# Editing an antibody Fv against a heavy metal transporter

The target is a heavy metal transporter from Methanocella.

Target sequence: MSAEQKKVVMVIEGMHCGHCAETIRDGLKKVPGVVDAEVIYTTGKSRVTYDAGAAQVDDLVKAIQDMGYKVKEIRQ

Starting Fv, with the heavy chain (HC) and light chain (LC) each numbered sequentially: VH: QVKLQQSGAEFVKAGASVKLSCKTSGYTSGYLNIHWVKQSPGQGLEWIGEIGMYFGETNYNQKFKGKATLTVDKSSSTAYMHLNSLTSEDSAVYYCTSRQFGLWSWGQGTTVTVSS VL: DIELTQSPLSLPVSLGDQASISCTSSQSLVLSDGNSYLHWYLQKPGQSPKLLIYTVSNRASGVPDRFSGSGSGTDFTLKISRVEAADLGIYFCSQFLRNTMTFGGGTKLEIK

Computed backbone of the complex, before any changes:
Amino acid sequence: MSAEQKKVVMVIEGMHCGHCAETIRDGLKKVPGVVDAEVIYTTGKSRVTYDAGAAQVDDLVKAIQDMGYKVKEIRQ
Amino acid sequence: QVKLQQSGAEFVKAGASVKLSCKTSGYTSGYLNIHWVKQSPGQGLEWIGEIGMYFGETNYNQKFKGKATLTVDKSSSTAYMHLNSLTSEDSAVYYCTSRQFGLWSWGQGTTVTVSS
Amino acid sequence: DIELTQSPLSLPVSLGDQASISCTSSQSLVLSDGNSYLHWYLQKPGQSPKLLIYTVSNRASGVPDRFSGSGSGTDFTLKISRVEAADLGIYFCSQFLRNTMTFGGGTKLEIK
Repeated sequence: MSAEQKKVVMVIEGMHCGHCAETIRDGLKKVPGVVDAEVIYTTGKSRVTYDAGAAQVDDLVKAIQDMGYKVKEIRQ
Repeated sequence: QVKLQQSGAEFVKAGASVKLSCKTSGYTSGYLNIHWVKQSPGQGLEWIGEIGMYFGETNYNQKFKGKATLTVDKSSSTAYMHLNSLTSEDSAVYYCTSRQFGLWSWGQGTTVTVSS
Repeated sequence: DIELTQSPLSLPVSLGDQASISCTSSQSLVLSDGNSYLHWYLQKPGQSPKLLIYTVSNRASGVPDRFSGSGSGTDFTLKISRVEAADLGIYFCSQFLRNTMTFGGGTKLEIK
């Protein structure tokens, strides 16, 4: 199998505005191995596509925490 | 950074089983994958497999299917490797290792010595 | 599976020598970001492997600048500009791109 891309959905607490969603999306895209990130303010969800050879879910959760937000729930 | 603390040395008879542990601590979200690596004298490093700490998903090297079983206890942040039907070929140092932001940390290793 | 081939297997040196170790991958290690994901470890006697260089050329914390990594795609080199006693041990290259982790066979850096 070529370098496997995976998707994860994270429910994020603490998003109080649309600017928060853009900040989180941009921060996630800076994590090495992230291919795409979508963050939806109204649901608090993020969808991240990443190269599993370069990144893992722990990296994504820690990036969100380092930006000052909390991950409530993860689906993989 | 994450720290990995492995259980102590094992001296066991051929045919027996052993369960090795790898406790994670430090700066982690709890969603790490823990990898296991075997180092036999003179044979380099062989990847055994990996397990996700949160969901318990496993991915094994085909060579070790049937020999190794990986499990986790999420509440204690501890990964386990069970080795069955031990032979002298299983005598080795076993490492756990985990990645954070591309940086790999290794446990100190657990030596397993199998006597016939 | 991606096979990694190291050479030489044994590299005898005098202290102060320059040393060069090769790692060749059976498949490209380049991901969508253009980086090659090959890593180097040093294992000193009686110790676990310690990350030395990650993603071809990045030194891990505390690794002196006399260590350098280079290469891309399938061919990679680790160089030590001036070998010290602390550098003796076994060097491994490693990758984890295609759902399996593999290691090079190791290069023992030792005194002549």

Every structure and binding outcome here is computed by prediction, not measured.

## Step 1: HC L32R

What happens when a leucine in CDR-H1 becomes arginine?

Result: HC L32R is predicted to be helpful and becomes part of the baseline. Both side chains rest against target Asp58, and a positive charge probably suits that acidic neighbour better. The loop's contacts also change: HC Tyr27 reaches target Asp58 and HC Thr28 reaches target Val61, while HC Tyr31 loses both.

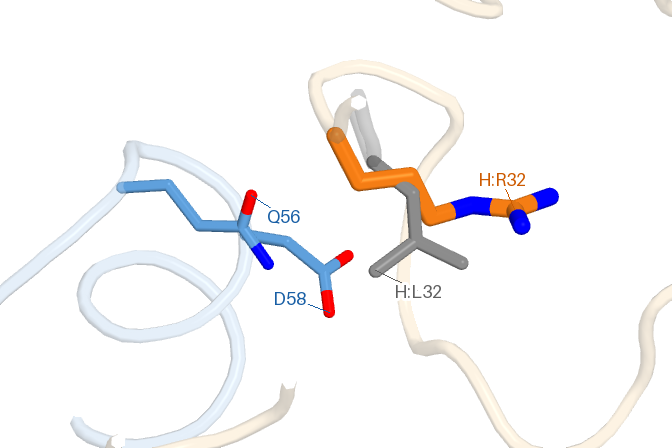
HC L32R, with the old side chain in gray, the new one in orange, and target Gln56 and Asp58 in blue. In every panel, a dashed line is a polar contact in that particular model; the text follows the consensus of the predictions, so the two can differ.

## Step 2: LC N99F

How does phenylalanine fare in place of a CDR-L3 asparagine?

Result: LC N99F is predicted to be very harmful and is dropped. LC Asn99 hydrogen-bonds to target Glu4, whereas the ring lies against target Ala3, Glu4, Lys6 and Ala52. HC Tyr27 and HC Arg32 also lose their packing against target Asp58. Touching more residues apparently does not make up for these losses.

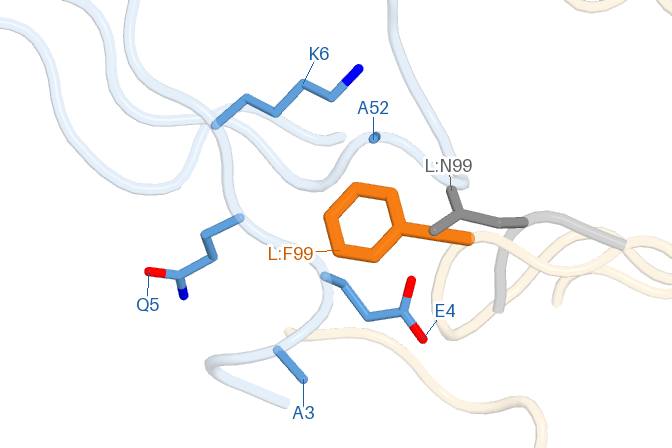
LC N99F with target Ala3, Glu4, Lys6 and Ala52.

## Step 3: HC G52Q, HC G56D, HC Q100S

What if two CDR-H2 glycines gain side chains while a CDR-H3 glutamine shrinks?

Result: This design is predicted to bind better and becomes the baseline, with HC L32R retained. Neither glycine has a steady partner; HC Gln52 now grazes target Val57, and HC Asp56 remains free. HC Gln100 leans on target Lys62, while serine only brushes target Asp58 and Asp59. The gain may be indirect, since HC Tyr31 recovers target Asp58 and Val61, but no single edit can be credited.

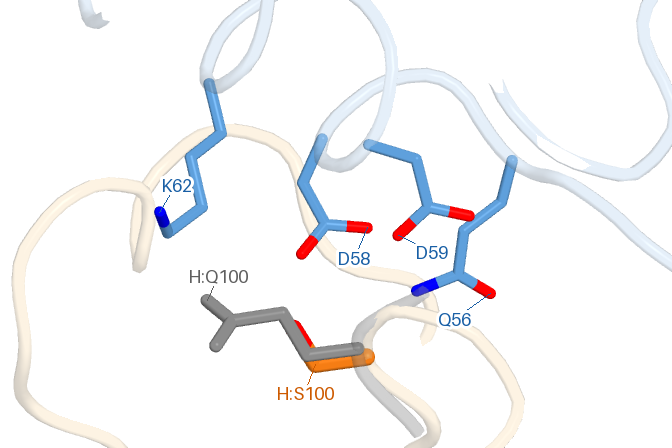
HC Q100S with target Gln56, Asp58, Asp59 and Lys62.

## Step 4: HC R32K, LC S32L, LC Y37R

How does lysine in CDR-H1 combine with leucine and arginine in CDR-L1?

Result: The variant is predicted to bind far worse, so the baseline stays. In the baseline, HC Arg32 forms a salt bridge with target Asp58, LC Ser32 hydrogen-bonds to target Asp51, and LC Tyr37 covers target Ala54. Lysine keeps the charge with less reach, and leucine has no hydroxyl to offer. Either could matter, but the variant has no reliable pose to inspect.

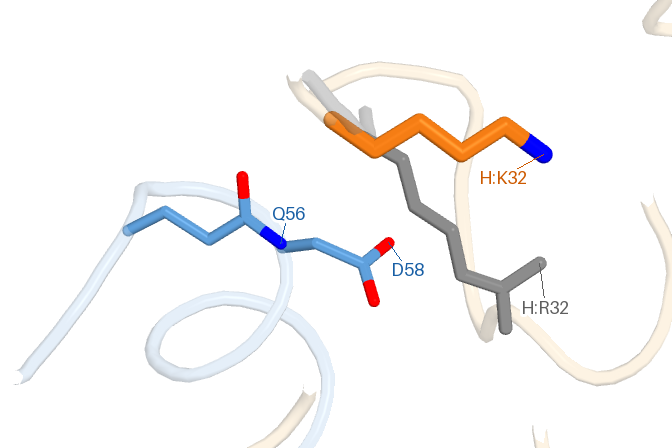
HC R32K with target Gln56 and Asp58.

## Step 5: HC T28I, HC R99P, LC F96N

What comes of isoleucine in CDR-H1, proline in CDR-H3 and asparagine in CDR-L3?

Result: The set is predicted to be very harmful and is discarded; its placement on the target is uncertain. In the baseline, HC Thr28 hydrogen-bonds to target Asp58, and HC Arg99 to the backbone of target Ala52, Gly53 and Ala55. LC Phe96 only skims target Ala52 and Gly53. Isoleucine and proline side chains cannot supply those bonds, which plausibly contributes.

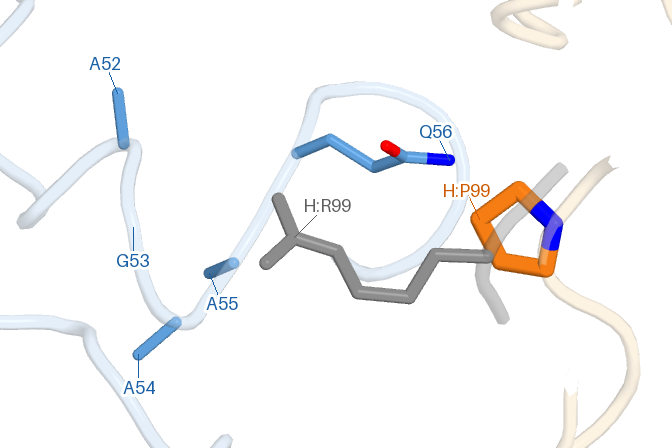
HC R99P laid onto the earlier design's pose, with target Ala52 through Gln56.

## Step 6: HC Y27L, HC N33Q, HC E57S

What is the effect of leucine and glutamine in CDR-H1 with serine in CDR-H2?

Result: This design is predicted to bind much worse and is not kept. HC Tyr27 lies against target Lys62 and Gln65, while leucine only grazes Gln65. HC Ser57 loses the glutamate's hydrogen bond to target Gln76, and HC position 33 stays in faint contact with target Gln56. LC Arg98 also loses its bond to the backbone of target Ser2. The shorter side chains at HC 27 and 57 may simply lack the reach.

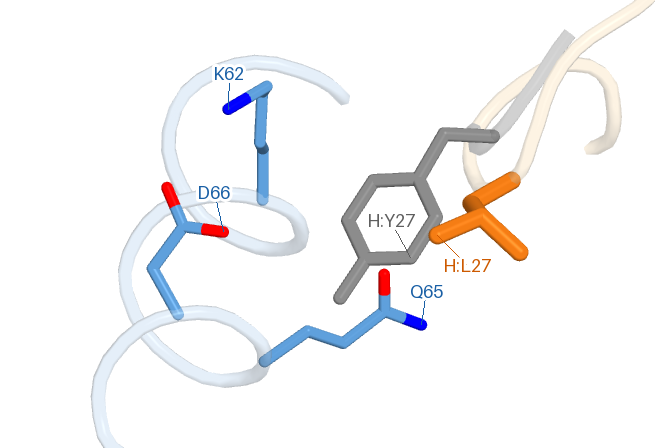
HC Y27L with target Lys62, Gln65 and Asp66.

## Step 7: HC Y27V, HC Y54N, LC V30T

What if two HC tyrosines become smaller residues and a CDR-L1 valine becomes threonine?

Result: The edits are predicted to be strongly harmful, and the baseline stands. No dependable pose emerges. The edits remove the HC Tyr27 ring from target Lys62 and Gln65, along with HC Tyr54, which both rests on target Ile74 and hydrogen-bonds to its backbone. LC Val30 hardly meets target Met1, so the tyrosines are the likelier cause, though neither is tested alone.

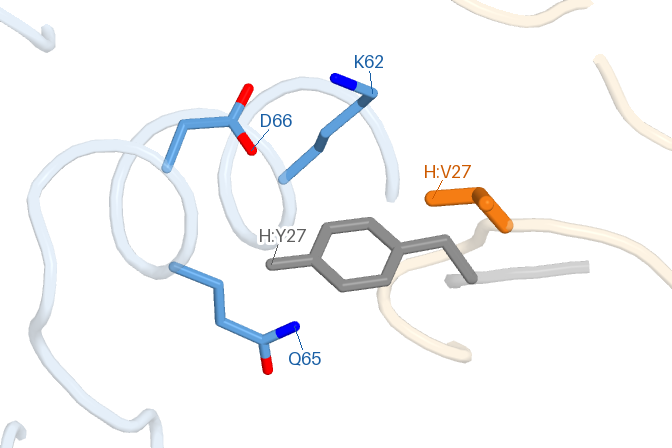
HC Y27V laid onto the earlier design's pose, with target Lys62, Gln65 and Asp66.

## Step 8: HC T28D, LC L31Y, LC Y37F

How does aspartate in CDR-H1 fare alongside tyrosine and phenylalanine in CDR-L1?

Result: The variant is predicted to bind far worse and is set aside; it cannot be placed with confidence. HC Thr28 hydrogen-bonds to target Asp58, so aspartate there could bring like charges together. LC Leu31 nestles among target Ala3, Asp51, Gly53 and Ala54, where tyrosine may be too bulky. LC Y37F removes a hydroxyl from the ring beside target Ala54, with unknown effect.

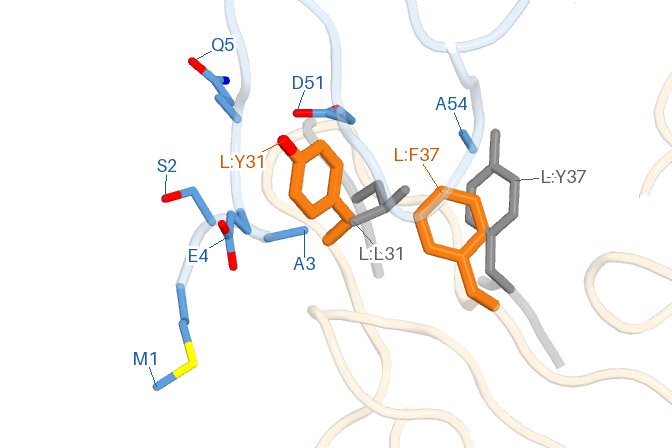
LC Y37F and LC L31Y laid onto the earlier design's pose, with target Met1 through Gln5, Asp51 and Ala54.

## Step 9: HC Y54W, HC R99K, LC L31Y

What follows when two side chains grow and the CDR-H3 arginine becomes lysine?

Result: The combination is predicted to be very harmful and is dropped. Without a trustworthy pose, only the old contacts offer clues. Lysine has fewer hydrogen-bond donors than arginine and probably cannot span the backbone of target Ala52, Gly53 and Ala55. Tryptophan may forfeit the bond from HC Tyr54 to target Ile74, and LC Tyr31 again adds bulk near target Gly53.

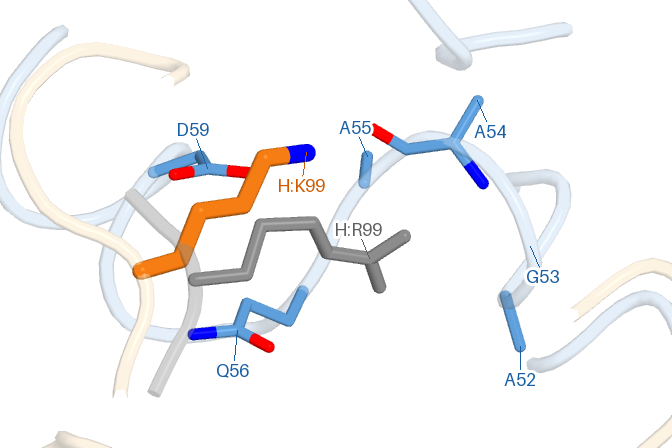
HC R99K laid onto the earlier design's pose, with target Ala52 through Gln56 and Asp59.

## Step 10: HC F55Y

What does adding a hydroxyl to a CDR-H2 phenylalanine do?

Result: With HC F55Y the design is predicted to bind much worse, so phenylalanine stays. HC Phe55 lies along target Ile74, Arg75 and Gln76, whereas tyrosine only brushes Gln76. CDR-H1 contacts rearrange too, with HC Tyr31 losing target Asp58 and Val61. A hydroxyl needs room and a polar partner or water, which may keep the ring from settling against this strand.

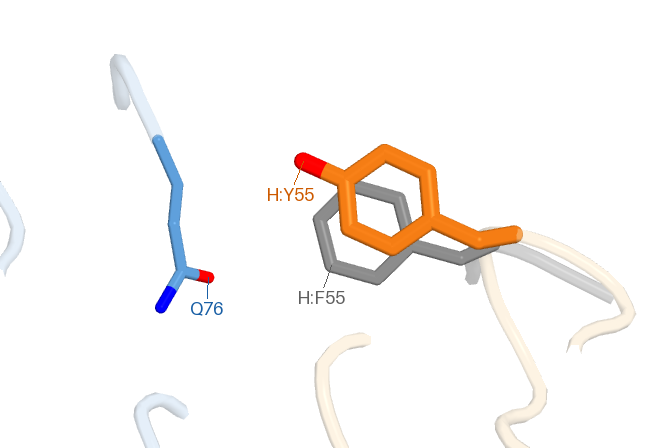
HC F55Y with target Gln76, the old binder laid onto the new pose.

## Step 11: HC Q52Y, HC F101E, LC L97R

How do new charges in CDR-H3 and CDR-L3 combine with a tyrosine in CDR-H2?

Result: These edits are predicted to be highly harmful and are not carried forward. LC Arg97 trades leucine's contact with target Ala3 for a salt bridge to target Glu4. HC Glu101 still meets target Lys62 but loses phenylalanine's packing and backbone hydrogen bond with target Asp59, and HC Tyr52 loses the faint touch on target Val57. The pose shifts, and HC Thr28 and HC Arg32 give up contacts with target Asp58. A new salt bridge seems poor compensation for loosening the hold on this helix.

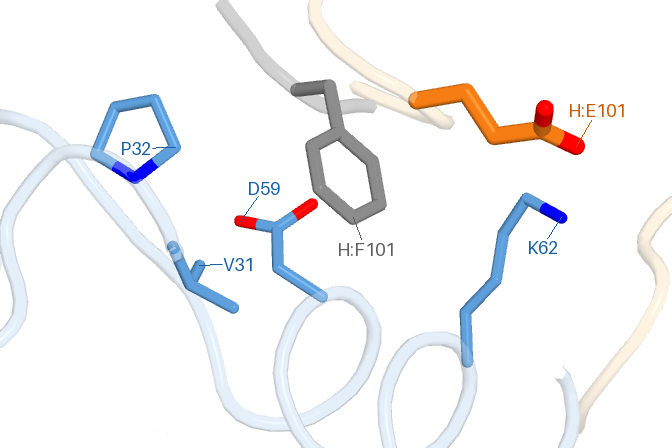
HC F101E with target Val31, Pro32, Asp59 and Lys62.

## Step 12: HC Y31L

What happens when leucine replaces this CDR-H1 tyrosine?

Result: HC Y31L is predicted to be harmful, and the baseline is unchanged. Tyrosine contacts target Val57, Asp58, Val61 and Ile74; leucine keeps all but Val57. HC Thr28 also loses its packing, and HC Tyr54 its bond to the backbone of target Ile74. Leucine matches this largely hydrophobic patch in character but seems to fill it less well.

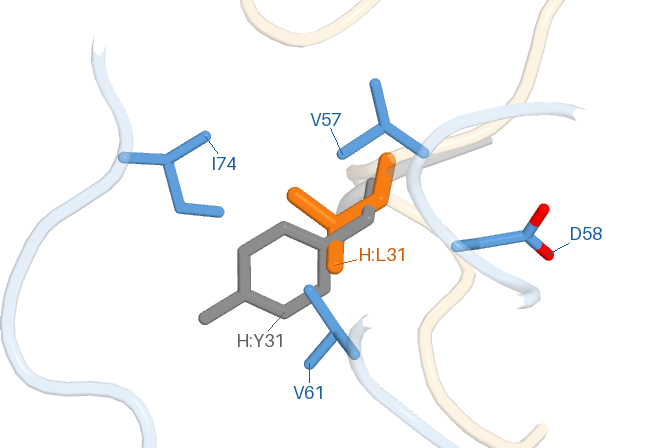
HC Y31L with target Val57, Asp58, Val61 and Ile74.

## Step 13: HC R99F, HC S100K, LC L31G

What if CDR-H3 gains a ring, its positive charge moves one place along, and a CDR-L1 leucine becomes glycine?

Result: The design is predicted to bind far worse and is discarded, with no convincing pose. Phenylalanine cannot reproduce the side-chain bonds from HC Arg99 to the target's backbone, and glycine removes the packing of LC Leu31 around target Gly53 and Ala54. Lysine replaces a serine that scarcely meets target Asp58 and Asp59; any attraction to those acids appears insufficient.

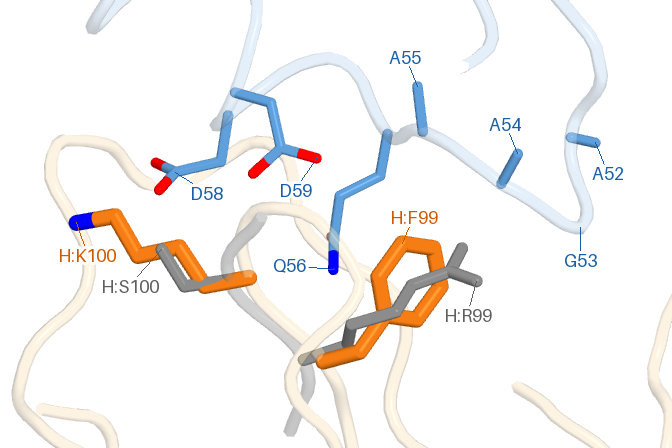
HC R99F and HC S100K with target Ala52 through Gln56, Asp58 and Asp59.

## Step 14: HC Q52I

How does isoleucine fare in place of glutamine at this CDR-H2 position?

Result: HC Q52I is predicted to be very harmful, so glutamine remains. HC Gln52 only grazes target Val57, and the variant cannot be placed reliably, so the contacts do not explain so large a loss. A side chain that branches close to the backbone might distort the loop, but that is conjecture.

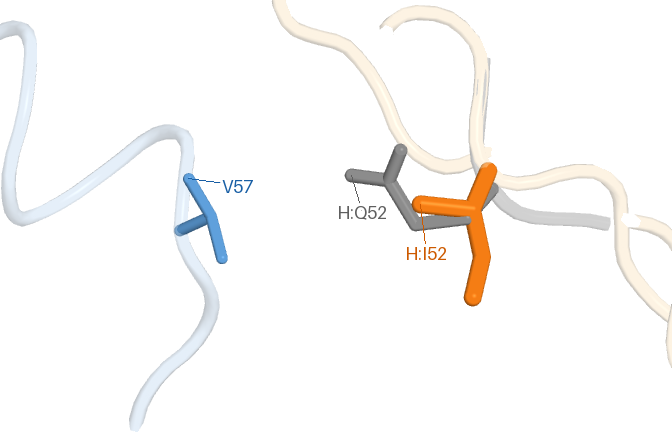
HC Q52I with target Val57.

## Step 15: HC Y31N

What does a small polar residue do in place of HC Tyr31?

Result: The HC Y31N variant is predicted to bind much worse and is dropped. Asparagine keeps tyrosine's contact with target Asp58 but loses target Val57, Val61 and Ile74. The penalty exceeds that of leucine, which retains Val61 and Ile74, suggesting that covering the hydrophobic patch is this position's main job.

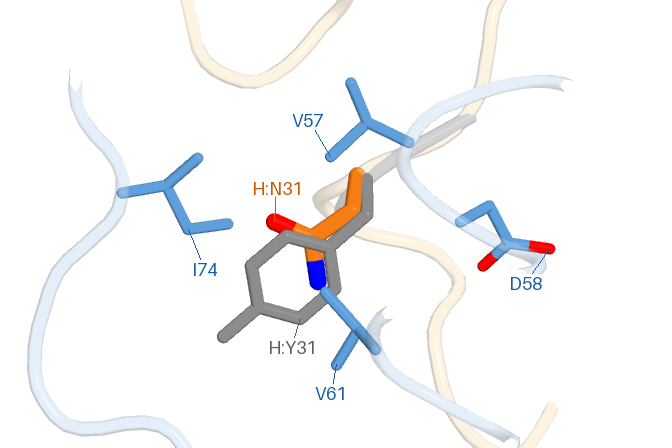
HC Y31N with target Val57, Asp58, Val61 and Ile74.

## Step 16: HC Y31F

What if HC Tyr31 keeps its ring without the hydroxyl?

Result: HC Y31F is predicted to be harmful, though less so than asparagine, and tyrosine stays. Like leucine, phenylalanine holds on to target Asp58, Val61 and Ile74 but misses Val57. A ring alone therefore seems insufficient, and the hydroxyl may supply the reach or orientation needed to cover the whole patch.

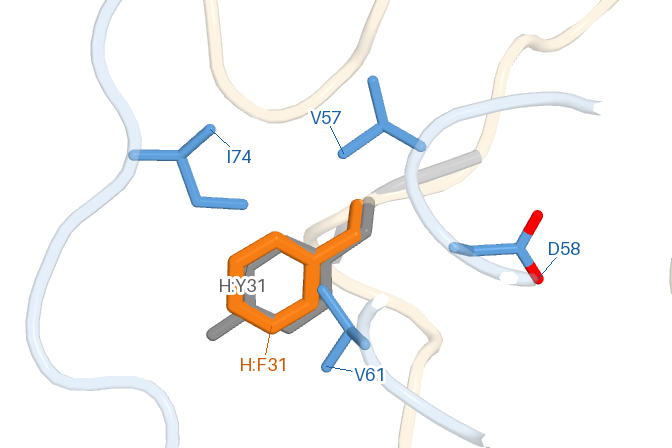
HC Y31F with target Val57, Asp58, Val61 and Ile74.

## Step 17: HC Y27F, LC F96H, LC N99D

What is the effect of three swaps that roughly preserve side-chain shape?

Result: The variant is predicted to bind far worse, leaving the baseline in place. Its pose is uncertain. LC Asn99 sits against target Glu4, so aspartate there may be repelled. The edits also alter HC Tyr27, beside target Lys62 and Gln65, and LC Phe96, near target Ala52 and Gly53, and their effects cannot be separated.

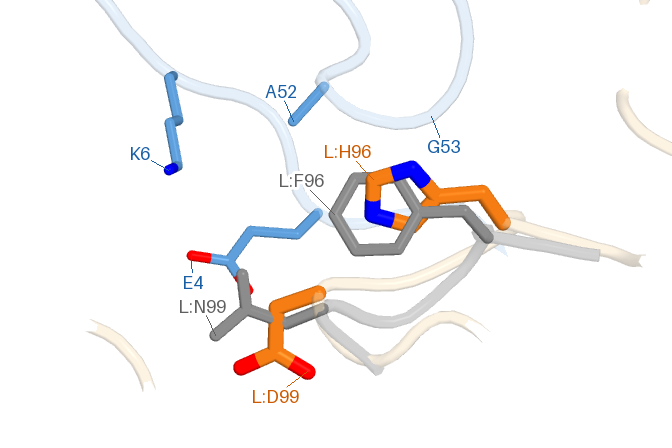
LC F96H and LC N99D laid onto the earlier design's pose, with target Glu4, Lys6, Ala52 and Gly53.

## Step 18: LC F96N, LC R98H, LC N99T

How does the design respond to three edits within CDR-L3?

Result: The set is predicted to be strongly harmful and is not adopted. No reliable pose is found. In the baseline, LC Arg98 lies along target Met1 and hydrogen-bonds to the backbone of target Ser2, which the shorter histidine may not reach. Replacing LC Asn99 at target Glu4, or the lightly touching LC Phe96, could also contribute.

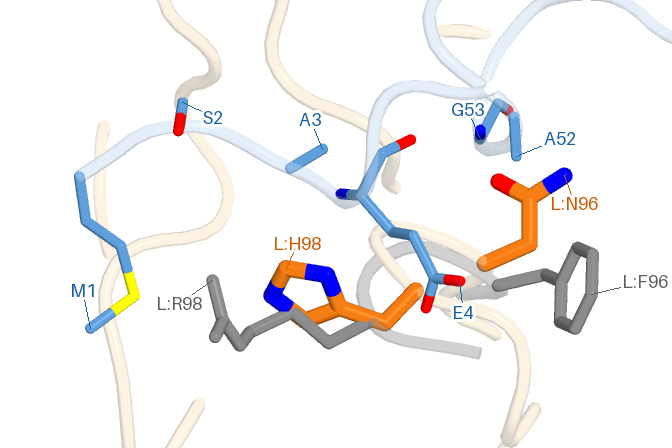
LC F96N and LC R98H laid onto the earlier design's pose, with target Met1 through Glu4, Ala52 and Gly53.

## Which design comes out best?

The best design is the baseline from step 3, carrying HC L32R, HC G52Q, HC G56D and HC Q100S. It is predicted to bind far better than the start, and its modelled interface is moderately confident.

Final sequence: VH: QVKLQQSGAEFVKAGASVKLSCKTSGYTSGYRNIHWVKQSPGQGLEWIGEIQMYFDETNYNQKFKGKATLTVDKSSSTAYMHLNSLTSEDSAVYYCTSRSFGLWSWGQGTTVTVSS VL: DIELTQSPLSLPVSLGDQASISCTSSQSLVLSDGNSYLHWYLQKPGQSPKLLIYTVSNRASGVPDRFSGSGSGTDFTLKISRVEAADLGIYFCSQFLRNTMTFGGGTKLEIK

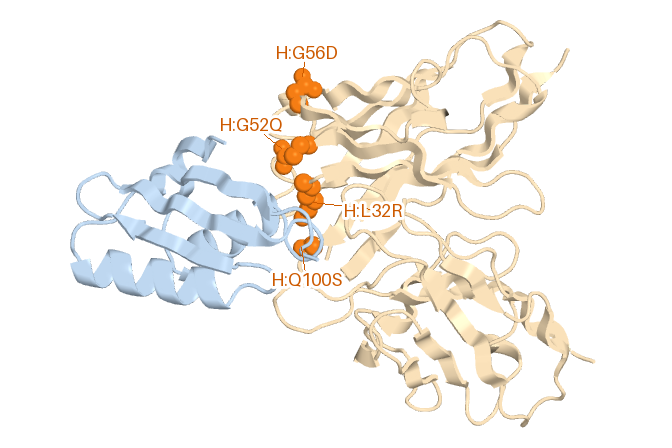
The whole final complex, with the target in pale blue, the binder in pale orange and the side chains that differ from the start as orange spheres.

## What does this target want from a binder?

On the target helix around Asp58, the predictions favor arginine over leucine at HC 32, and tyrosine at HC 31 to span target Val57, Val61 and Ile74. Along the target strand ending at Gln76, they favor phenylalanine over tyrosine at HC 55. They also prefer glutamine to isoleucine at HC 52, and asparagine to phenylalanine at LC 99, beside target Glu4. Single edits support each of these preferences.

The rest is inferred from contacts and combined edits, so it is less certain. The predictions favor a small, neutral hydrogen-bond donor at HC 28, rings at HC 27 and HC 101 against target Lys62, and tyrosine at HC 54 for the backbone of target Ile74. The target loop from Ala52 to Ala55 offers mostly backbone and small side chains, which appears to suit arginine at HC 99 and leucine at LC 31. LC Ser32, LC Tyr37 and LC Arg98 extend that hold to target Asp51, Ala54 and the target's N-terminus.

The predictions argue against shrinking the contacting rings, removing hydrogen bonds to the target's backbone, and, more tentatively, placing acids beside target Asp58 or Glu4. They also counsel care with edits that look conservative, since adding or removing a single hydroxyl is enough to weaken predicted binding here.